Refining a nanobody against PTS fructose transporter subunit IIBC

The target is PTS fructose transporter subunit IIBC from Erysipelotrichaceae, possibly just one domain of it.

Target sequence: MFVVGITACPTGIAHTYMAQEALESECKKRGYEYHFETQGSIGIENELSEEDIERADMIILAVSIQIEEEERFEGKDIYYGNVDEAISYPERVVDKALQHYNLK

Starting nanobody, numbered sequentially along the chain: QVQLVESGGGLVQPRGSLRLSCAASGFTGVFRFMSWYRQAPGKEREMVSTIDSDGSYINYSDSVKGRFTISRDNAKNTVYLHMNSLKPEDTAVYYCNAYQKGLYPWGQGTQVTVSS

A model of the two together, with the target as the first chain:
């Protein structure tokens, strides 16, 4: 299982990093391979490659704003999550993503 | 193993004050962010306040602005929440959380009850 995504919060830089860490920690607990990009006031960090997006089993966008370079995801099936939910309930976000993709 | 332990919860009268503490153990560095969250009965956990390592970034939820103050003591690896002008709506389990790259621990929570 390879999970990729983006966390982004325009006014809460702490929330961006906290959401990223929460989702990464949850994927690690499940034994998933993962790559989460952040977008914030300092720009894009840990950027997803085209290869990452193409080979991913799930794409989770836990964002509260329109992201930069959105065209990378054109034609892709995406689970849209919430930043605050990812921080407090990362297991729930991953479970909802699995439901979205009909995965177990 | 990193652990966060909250203390200072209890029963308090409306318009009263209370100070919560959260001490980190098993970590020798300085957490980039430390936060307080709370969960009232029948509600989802919500952010209360976040503070960065040197106090230059502080955020409060709108419901607590002007009443609560977050602070930290890095020498003790401890974050505080000074709560003033308490209301029955502030009744909740208060959770401590910390962030560092690769670490995202939660405490077990401390109950705050504001009597009506």
């Amino acid at each position: 299982m390879f999970v990729v995504g983006i966390t982004a919060c325009p006014t809460g830089i702490a929330h961006t990093y906290m959401a990223q860490e929460a989702l990464e920690s949850e994927c690690k607990k499940r034994g998933y391979e993962y790559h989460f990009e952040t977008q914030g006031s300092i720009g894009i960090e840990n950027e997803l490659s085209e290869e990452d997006i193409e080979r991913a089993d799930m794409i989770i966008l836990a964002v509260s704003i329109q992201i930069e370079e959105e065209e990378r995801f054109e034609g892709k099936d995406i689970y849209y999550g919430n930043v605050d939910e990812a921080i407090s309930y990362p297991e729930r976000v991953v479970d909802k993503a699995l439901q979205h993709y009909n995965l177990k | 193993q990193v652990q966060l332990v909250e203390s200072g919860g209890g029963l308090v009268q409306p318009r009263g004050s209370l100070r919560l503490s959260c001490a980190a153990s098993g970590f020798t560095g300085v957490f980039r962010f430390m936060s307080w969250y709370r969960q009232a009965p029948g509600k989802e956990r919500e952010m209360v306040s976040t503070i960065d390592s040197d106090g230059s970034y502080i955020n409060y939820s709108d419901s607590v602005k002007g009443r609560f103050t977050i602070s930290r003591d890095n020498a003790k690896n401890t974050v505080y929440l000074h709560m003033n002008s308490l209301k029955p709506e502030d009744t909740a389990v208060y959770y401590c959380n910390a962030y560092q790259k690769g670490l995202y621990p939660w405490g077990q929570g401390t109950q705050v009850t504001v009597s009506s």

All structures and binding changes described here are computed predictions, not laboratory measurements.

Is F33Y an upgrade on the starting design? No, it is a predicted downgrade. Phe33, in the binder's CDR1 loop, rests against Ala14 in a helix of the target. With tyrosine there, the nanobody cannot be placed reliably. The added hydroxyl may be awkward beside a nonpolar methyl group, at least with the surrounding binder residues as they stand. The starting design remains the current lead.

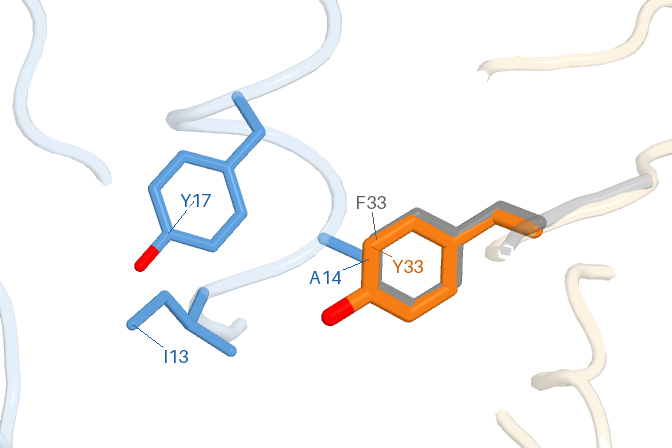
F33Y near target Ile13, Ala14 and Tyr17, with the old side chain gray, the new one orange and target residues blue. The close-ups each come from a single predicted structure, whose polar contacts are dashed; a bond that most other predictions lack is treated as absent in the text.

Is T50L predicted to improve on the current lead? Yes, it is an improvement. Thr50 in CDR2 only grazes target Ala14, whereas leucine nestles against both Ala14 and Met18. A longer, nonpolar side chain plausibly suits this greasy patch better than a short, polar one. Elsewhere, binder Tyr104 gains packing against target Ile87, and binder Tyr57 eases off Ala14. T50L is carried forward.

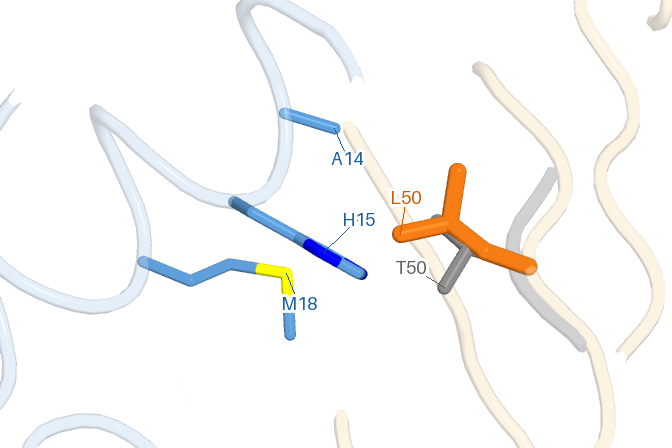
T50L beside target Ala14, His15 and Met18.

Would I regret ordering F33V/Q100Y/Y104F? Probably; predicted binding gets far worse. In the current lead, Phe33 meets target Ala14, and Gln100 in CDR3 brushes target Glu21. Binder Tyr104 lies against target Met18, Glu21, Ala22 and Ile87 and hydrogen-bonds to the Ile87 backbone. The variant shrinks the first side chain, enlarges the second and strips the hydroxyl from the third. No dependable complex emerges, and no single substitution can be blamed.

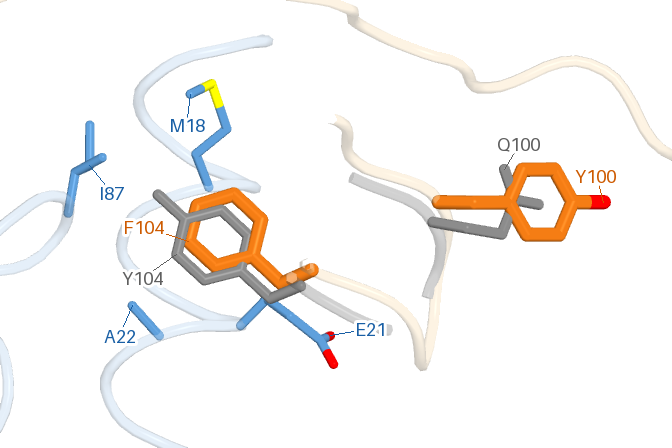
Y104F and Q100Y with target Met18, Glu21, Ala22 and Ile87.

Which bin does L103F belong in: stronger binder, weaker binder or no change? The prediction is essentially no change. Leu103 in CDR3 makes only glancing contact with target Glu21, and phenylalanine does the same. The ring seems to find no extra surface to cover, so the current lead keeps leucine.

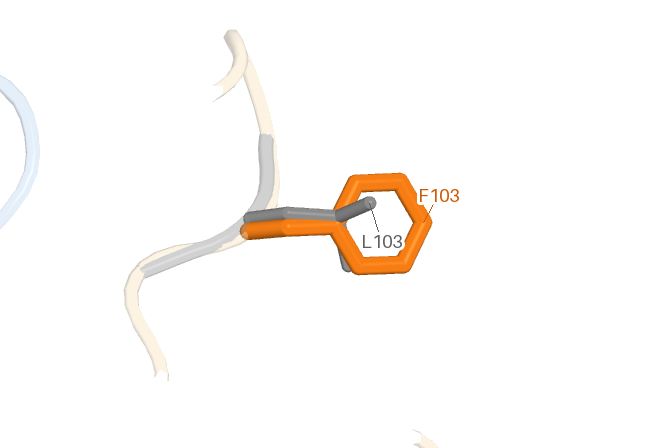
L103F, with no target residue close enough to be drawn.

Would R32I/L50F/L103I compromise the binder's hold? Yes, the modelled hold is far weaker. Before the change, Arg32 in CDR1 lies against target Tyr17, binder Leu50 covers target Ala14 and Met18, and binder Leu103 skims target Glu21. Afterward the nanobody's position is uncertain. Losing arginine's long reach along the tyrosine ring could matter, as could crowding at position 50, but this round cannot separate the effects.

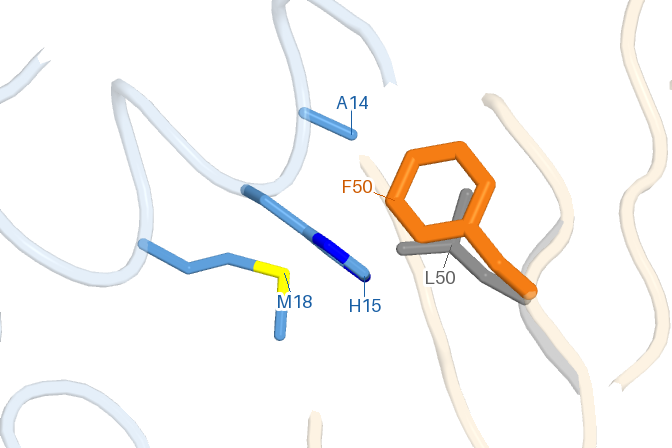
L50F, laid onto the earlier design's pose, with target Ala14, His15 and Met18.

What is the verdict on G102I? It is predicted to be highly detrimental. Gly102 in CDR3 forms a backbone hydrogen bond with target Glu21, and the isoleucine variant has no trustworthy fit. Glycine allows close approaches and backbone angles that a branched residue resists, so the loop may need it to make this bond.

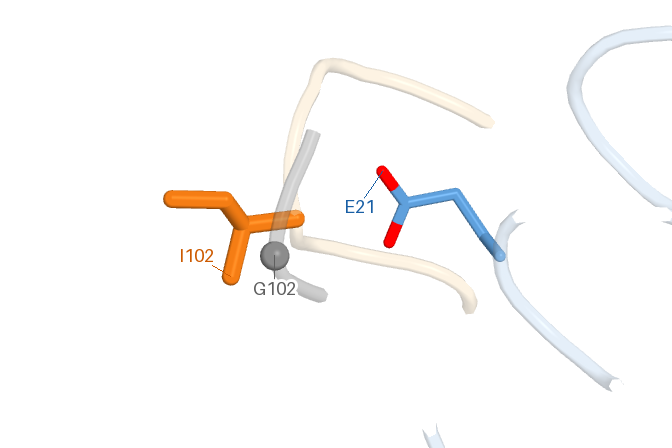
G102I next to target Glu21.

Is F33L/N59S/G102A an upgrade? No, it is computed to be a large downgrade. The binder gives up the ring that meets target Ala14, shortens a CDR2 residue that grazes target Thr11, and adds a methyl group to the glycine bonded to target Glu21. The resulting complex is too uncertain to read. Even alanine may be too much at position 102, though the accompanying substitutions leave that unproven.

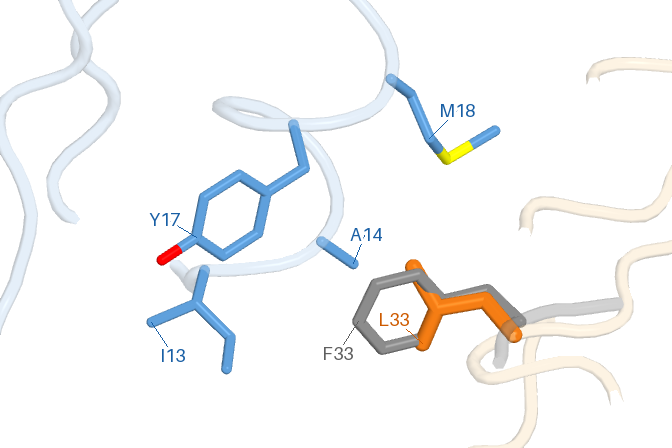
F33L among target Ile13, Ala14, Tyr17 and Met18.

Is the L103M variant expected to improve on the current lead? No, the two are roughly equal. Met103 makes a backbone hydrogen bond with target Glu21, which leucine only brushes. Such a bond needs no particular side chain, and here it brings no clear predicted gain. Leu103 stays.

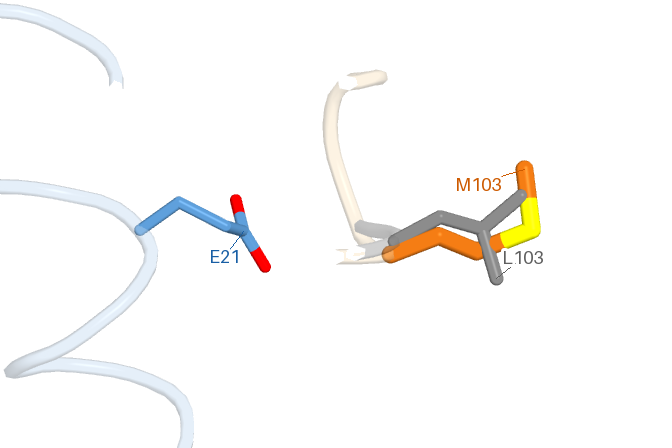
L103M alongside target Glu21.

Is Y99I/Q100R/L103K something I'd regret ordering? Probably; modelled binding falls sharply. Tyr99 in CDR3 spans target Tyr17, Met18 and Glu21, while binder Gln100 and Leu103 sit at the fringe of Glu21. Positive charges near a glutamate might look attractive, yet the variant finds no convincing placement. Loss of the broad tyrosine ring is a plausible cause, although it is not tested alone here.

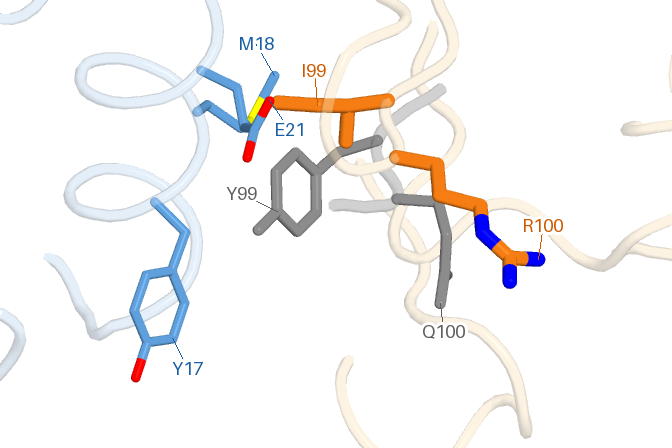
Y99I and Q100R with target Tyr17, Met18 and Glu21.

Does G102D make a stronger binder, a weaker binder or no difference? It makes a much weaker one, by prediction. The binder's Gly102 has its backbone bond to target Glu21, but with aspartate no contacts can be assigned reliably. Repulsion between the two acids may contribute. Since uncharged isoleucine also fares badly, the simpler inference is that this spot needs glycine's small size or flexibility.

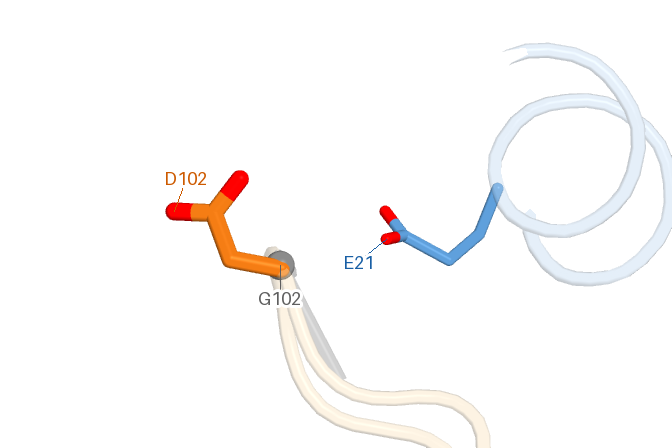
G102D next to target Glu21.

Is L50W likely to loosen the binder's grip? Yes, it is expected to loosen it greatly. Binder Leu50 fits against target Ala14 and Met18, while the tryptophan variant has no well-defined seat on the target. Taken with the gain from threonine to leucine, this suggests a space that welcomes a medium nonpolar side chain but cannot hold a rigid double ring.

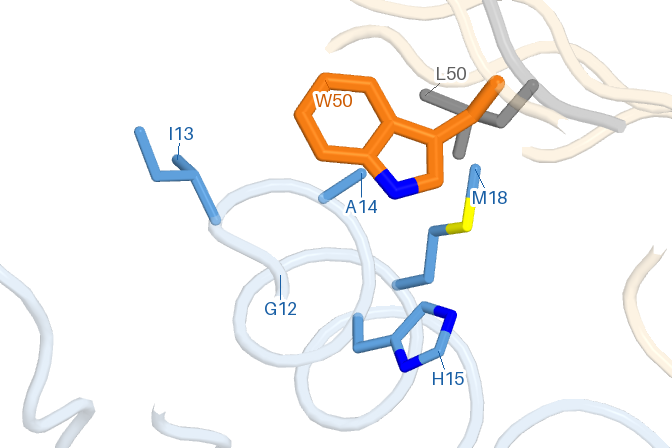
L50W with target Gly12, Ile13, Ala14, His15 and Met18.

What is the verdict on F33Y/Y57G/Q100M? It is predicted to be beneficial. Binder Tyr33 rests on target Ala14 as phenylalanine does. Tyr57 in CDR2 lightly touches target Thr11 and Gly12, and its glycine replacement has no lasting contact. Binder Met100, like glutamine, merely skims target Glu21.

These contacts do not explain the gain. F33Y alone is unfavorable in the starting design, so its effect may depend on neighbors such as Leu50 or Gly57, or the other substitutions may outweigh it. All three join T50L in the current lead.

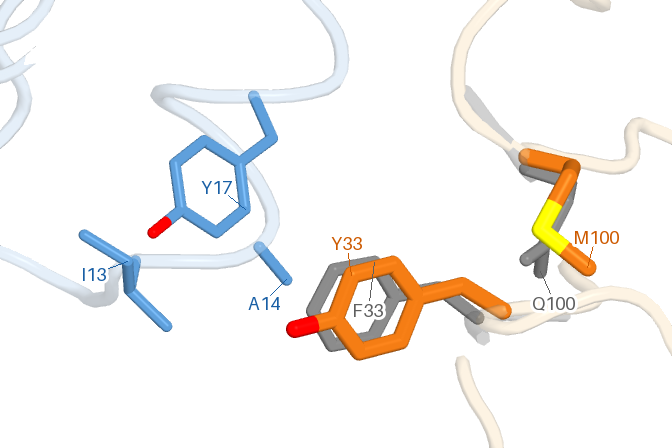
F33Y and Q100M with target Ile13, Ala14 and Tyr17.

Is Y99L an upgrade? No, it is a steep predicted downgrade. The binder's Leu99 still reaches target Tyr17, Met18 and Glu21, just as tyrosine does, so the list of partners does not account for the loss. A flat aromatic ring probably matches this stretch of helix more closely than a smaller, branched side chain.

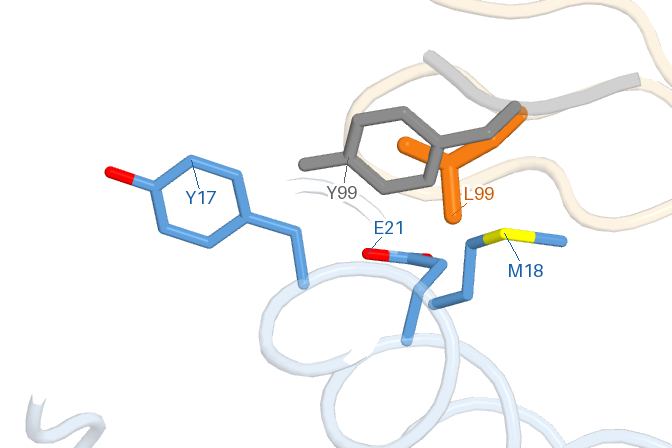
Y99L facing target Tyr17, Met18 and Glu21.

Is Y99W predicted to be an improvement on the current lead? No, it is a long step backward. Binder Tyr99 sits across target Tyr17, Met18 and Glu21, but tryptophan leaves the arrangement of the complex in doubt. Being aromatic is apparently not enough. With both leucine and tryptophan disfavored, the site seems to want tyrosine's particular shape, and perhaps its hydroxyl.

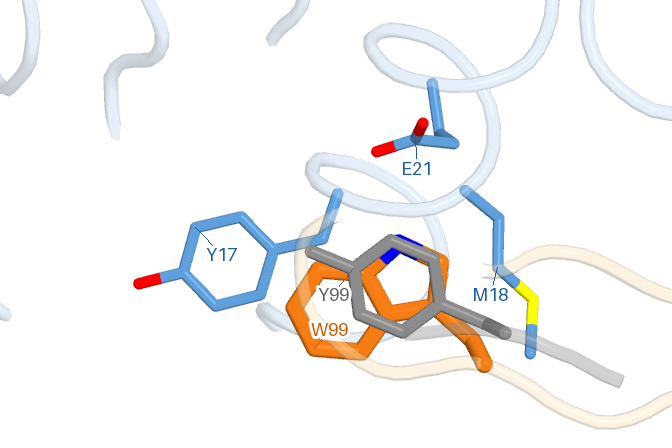
Y99W facing target Tyr17, Met18 and Glu21.

Would I be sorry to have ordered Y33L/L50T/M100D? Probably; computed binding is far worse. Binder Tyr33 and Leu50 both cover target Ala14, with Leu50 also reaching Met18, and both become smaller. Binder Met100, at the edge of target Glu21, becomes an acid. No credible bound arrangement results. Thinner nonpolar packing would fit the earlier result at position 50, though charge repulsion could also play a part.

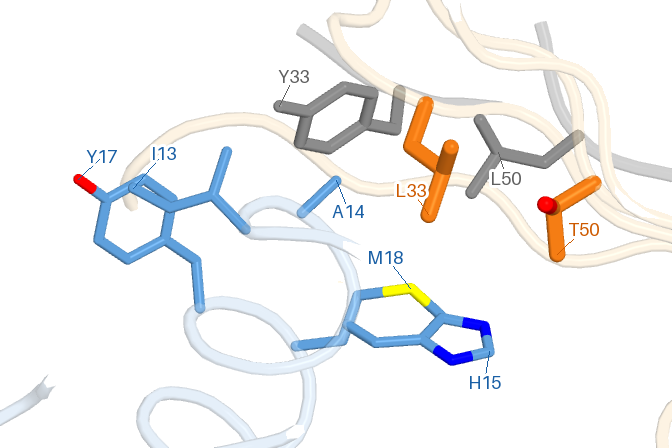
Y33L and L50T with target Ile13, Ala14, His15, Tyr17 and Met18.

Where does M100R/K101H/G102Q fall: stronger, weaker or unchanged? Its predicted binding is much weaker. In the current lead, Met100 and Lys101 only brush target Glu21, while Gly102 makes the backbone bond to it. The variant cannot be positioned with any assurance. Replacing the glycine is the natural suspect, given the single substitutions there, but its two neighbors change as well.

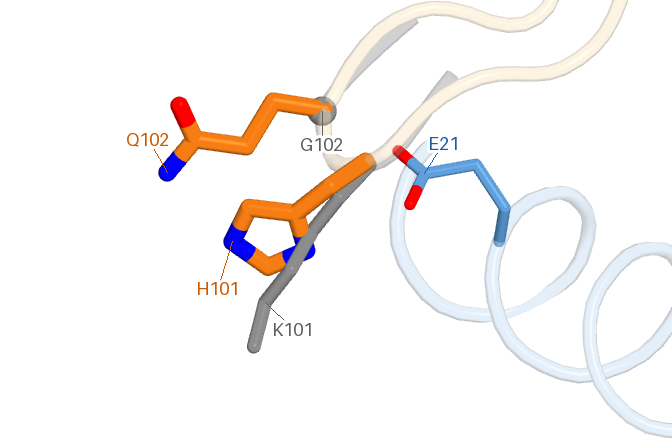
G102Q and K101H near target Glu21.

Would S35A/Y99P/L103T compromise the hold on the target? Yes, the expected loss is large. Ser35 in CDR1 and Leu103 in CDR3 have only slight contact with target Met18 and Glu21, respectively, whereas binder Tyr99 lies against both and against Tyr17. The variant's contacts are unresolved. Proline removes the ring and constrains the backbone, which may be the main harm, though it is not isolated.

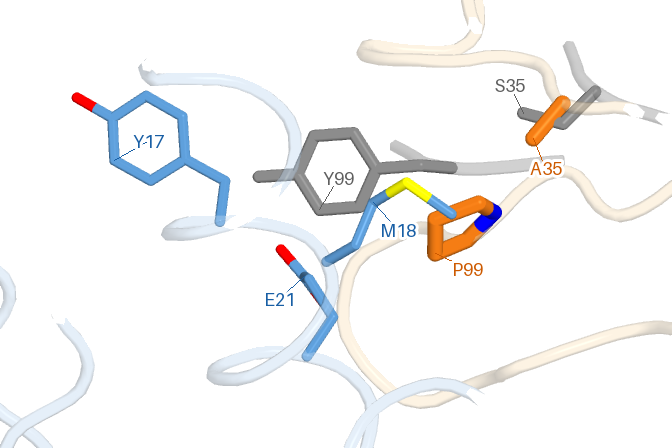
Y99P and S35A with target Tyr17, Met18 and Glu21.

What is the verdict on Y104L? It is predicted to be highly beneficial. Leucine at this CDR3 position keeps tyrosine's contacts with target Met18, Glu21 and Ala22, but gives up both the packing and the backbone hydrogen bond with target Ile87. The binder's framework Trp106 now settles against Ile87, while binder Tyr37 loses its packing there and binder Leu50 loses its packing against Met18.

A compact nonpolar side chain may fit the helix better and leave room for Trp106 to approach. The hydrogen bond, at any rate, is dispensable in this setting. Y104L is carried forward.

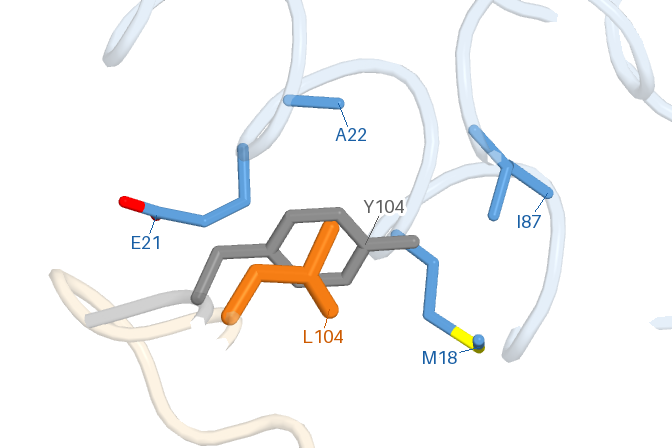
Y104L with target Met18, Glu21, Ala22 and Ile87.

Is Y33N an upgrade? No, it is modelled as a major downgrade. Binder Tyr33 sits firmly against target Ala14, whereas asparagine only grazes Ala14 and Met18. A short, polar amide probably leaves this nonpolar surface poorly covered. The current lead keeps tyrosine.

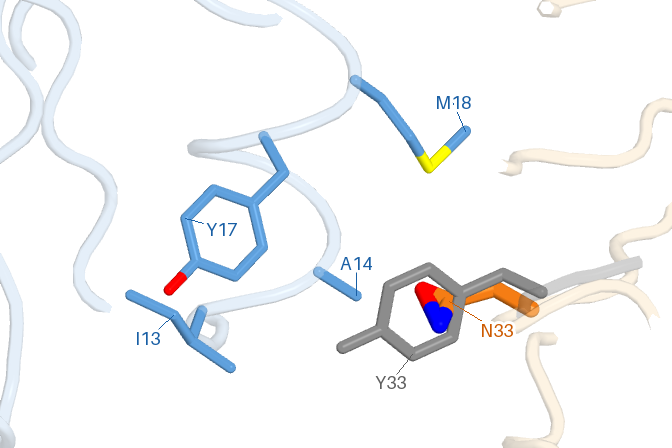
Y33N among target Ile13, Ala14, Tyr17 and Met18.

The best design overall is F33Y/T50L/Y57G/Q100M/Y104L. It has a confidently modelled interface and is predicted to bind far better than the starting nanobody.

Final sequence: QVQLVESGGGLVQPRGSLRLSCAASGFTGVFRYMSWYRQAPGKEREMVSLIDSDGSGINYSDSVKGRFTISRDNAKNTVYLHMNSLKPEDTAVYYCNAYMKGLLPWGQGTQVTVSS

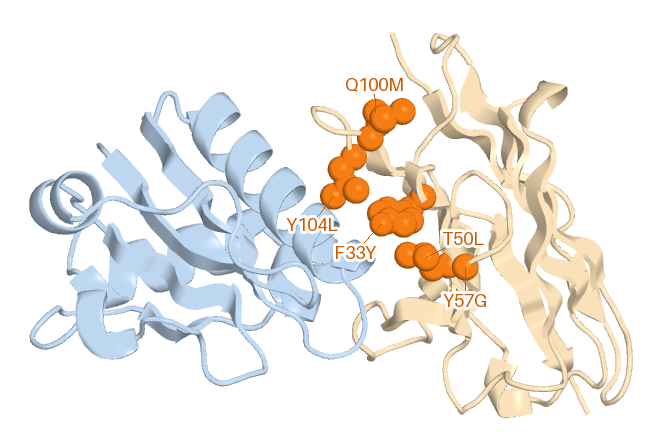
The whole final complex, with the target pale blue, the binder pale orange and the side chains that differ from the start as orange spheres.

What does this target want from a binder? The predictions favor closely fitted, largely nonpolar cover for its helical face at Ala14, Tyr17, Met18, Glu21 and Ala22. In the binder's CDR3, that means tyrosine at 99, glycine at 102 for the backbone bond to Glu21, and leucine rather than tyrosine at 104. Leu103 also makes a backbone bond to Glu21 in the final design, though phenylalanine and methionine each do about as well there in an earlier lead. Over target Ala14, the predictions favor an aromatic ring at binder position 33 and a medium nonpolar side chain, leucine, at 50.

Around that core, binder Arg32 lies against target Tyr17, and the framework supplies the rest. Binder Tyr37 meets target Met18, and binder Trp106 meets target Ile87. Binder Glu44 rests on target Tyr89 and forms a salt bridge with target Arg92, while binder Arg45 lies against target Ser88 and Tyr89, with a backbone hydrogen bond to the latter. None of these binder residues is varied alone, so their importance is inferred from contacts.

The predictions argue against giving position 102 a side chain, replacing Tyr99, putting something as bulky as tryptophan at 50, or placing a small polar residue such as asparagine at 33. Positive charges introduced near target Glu21 show no benefit, though they appear only alongside a change at 99 or 102.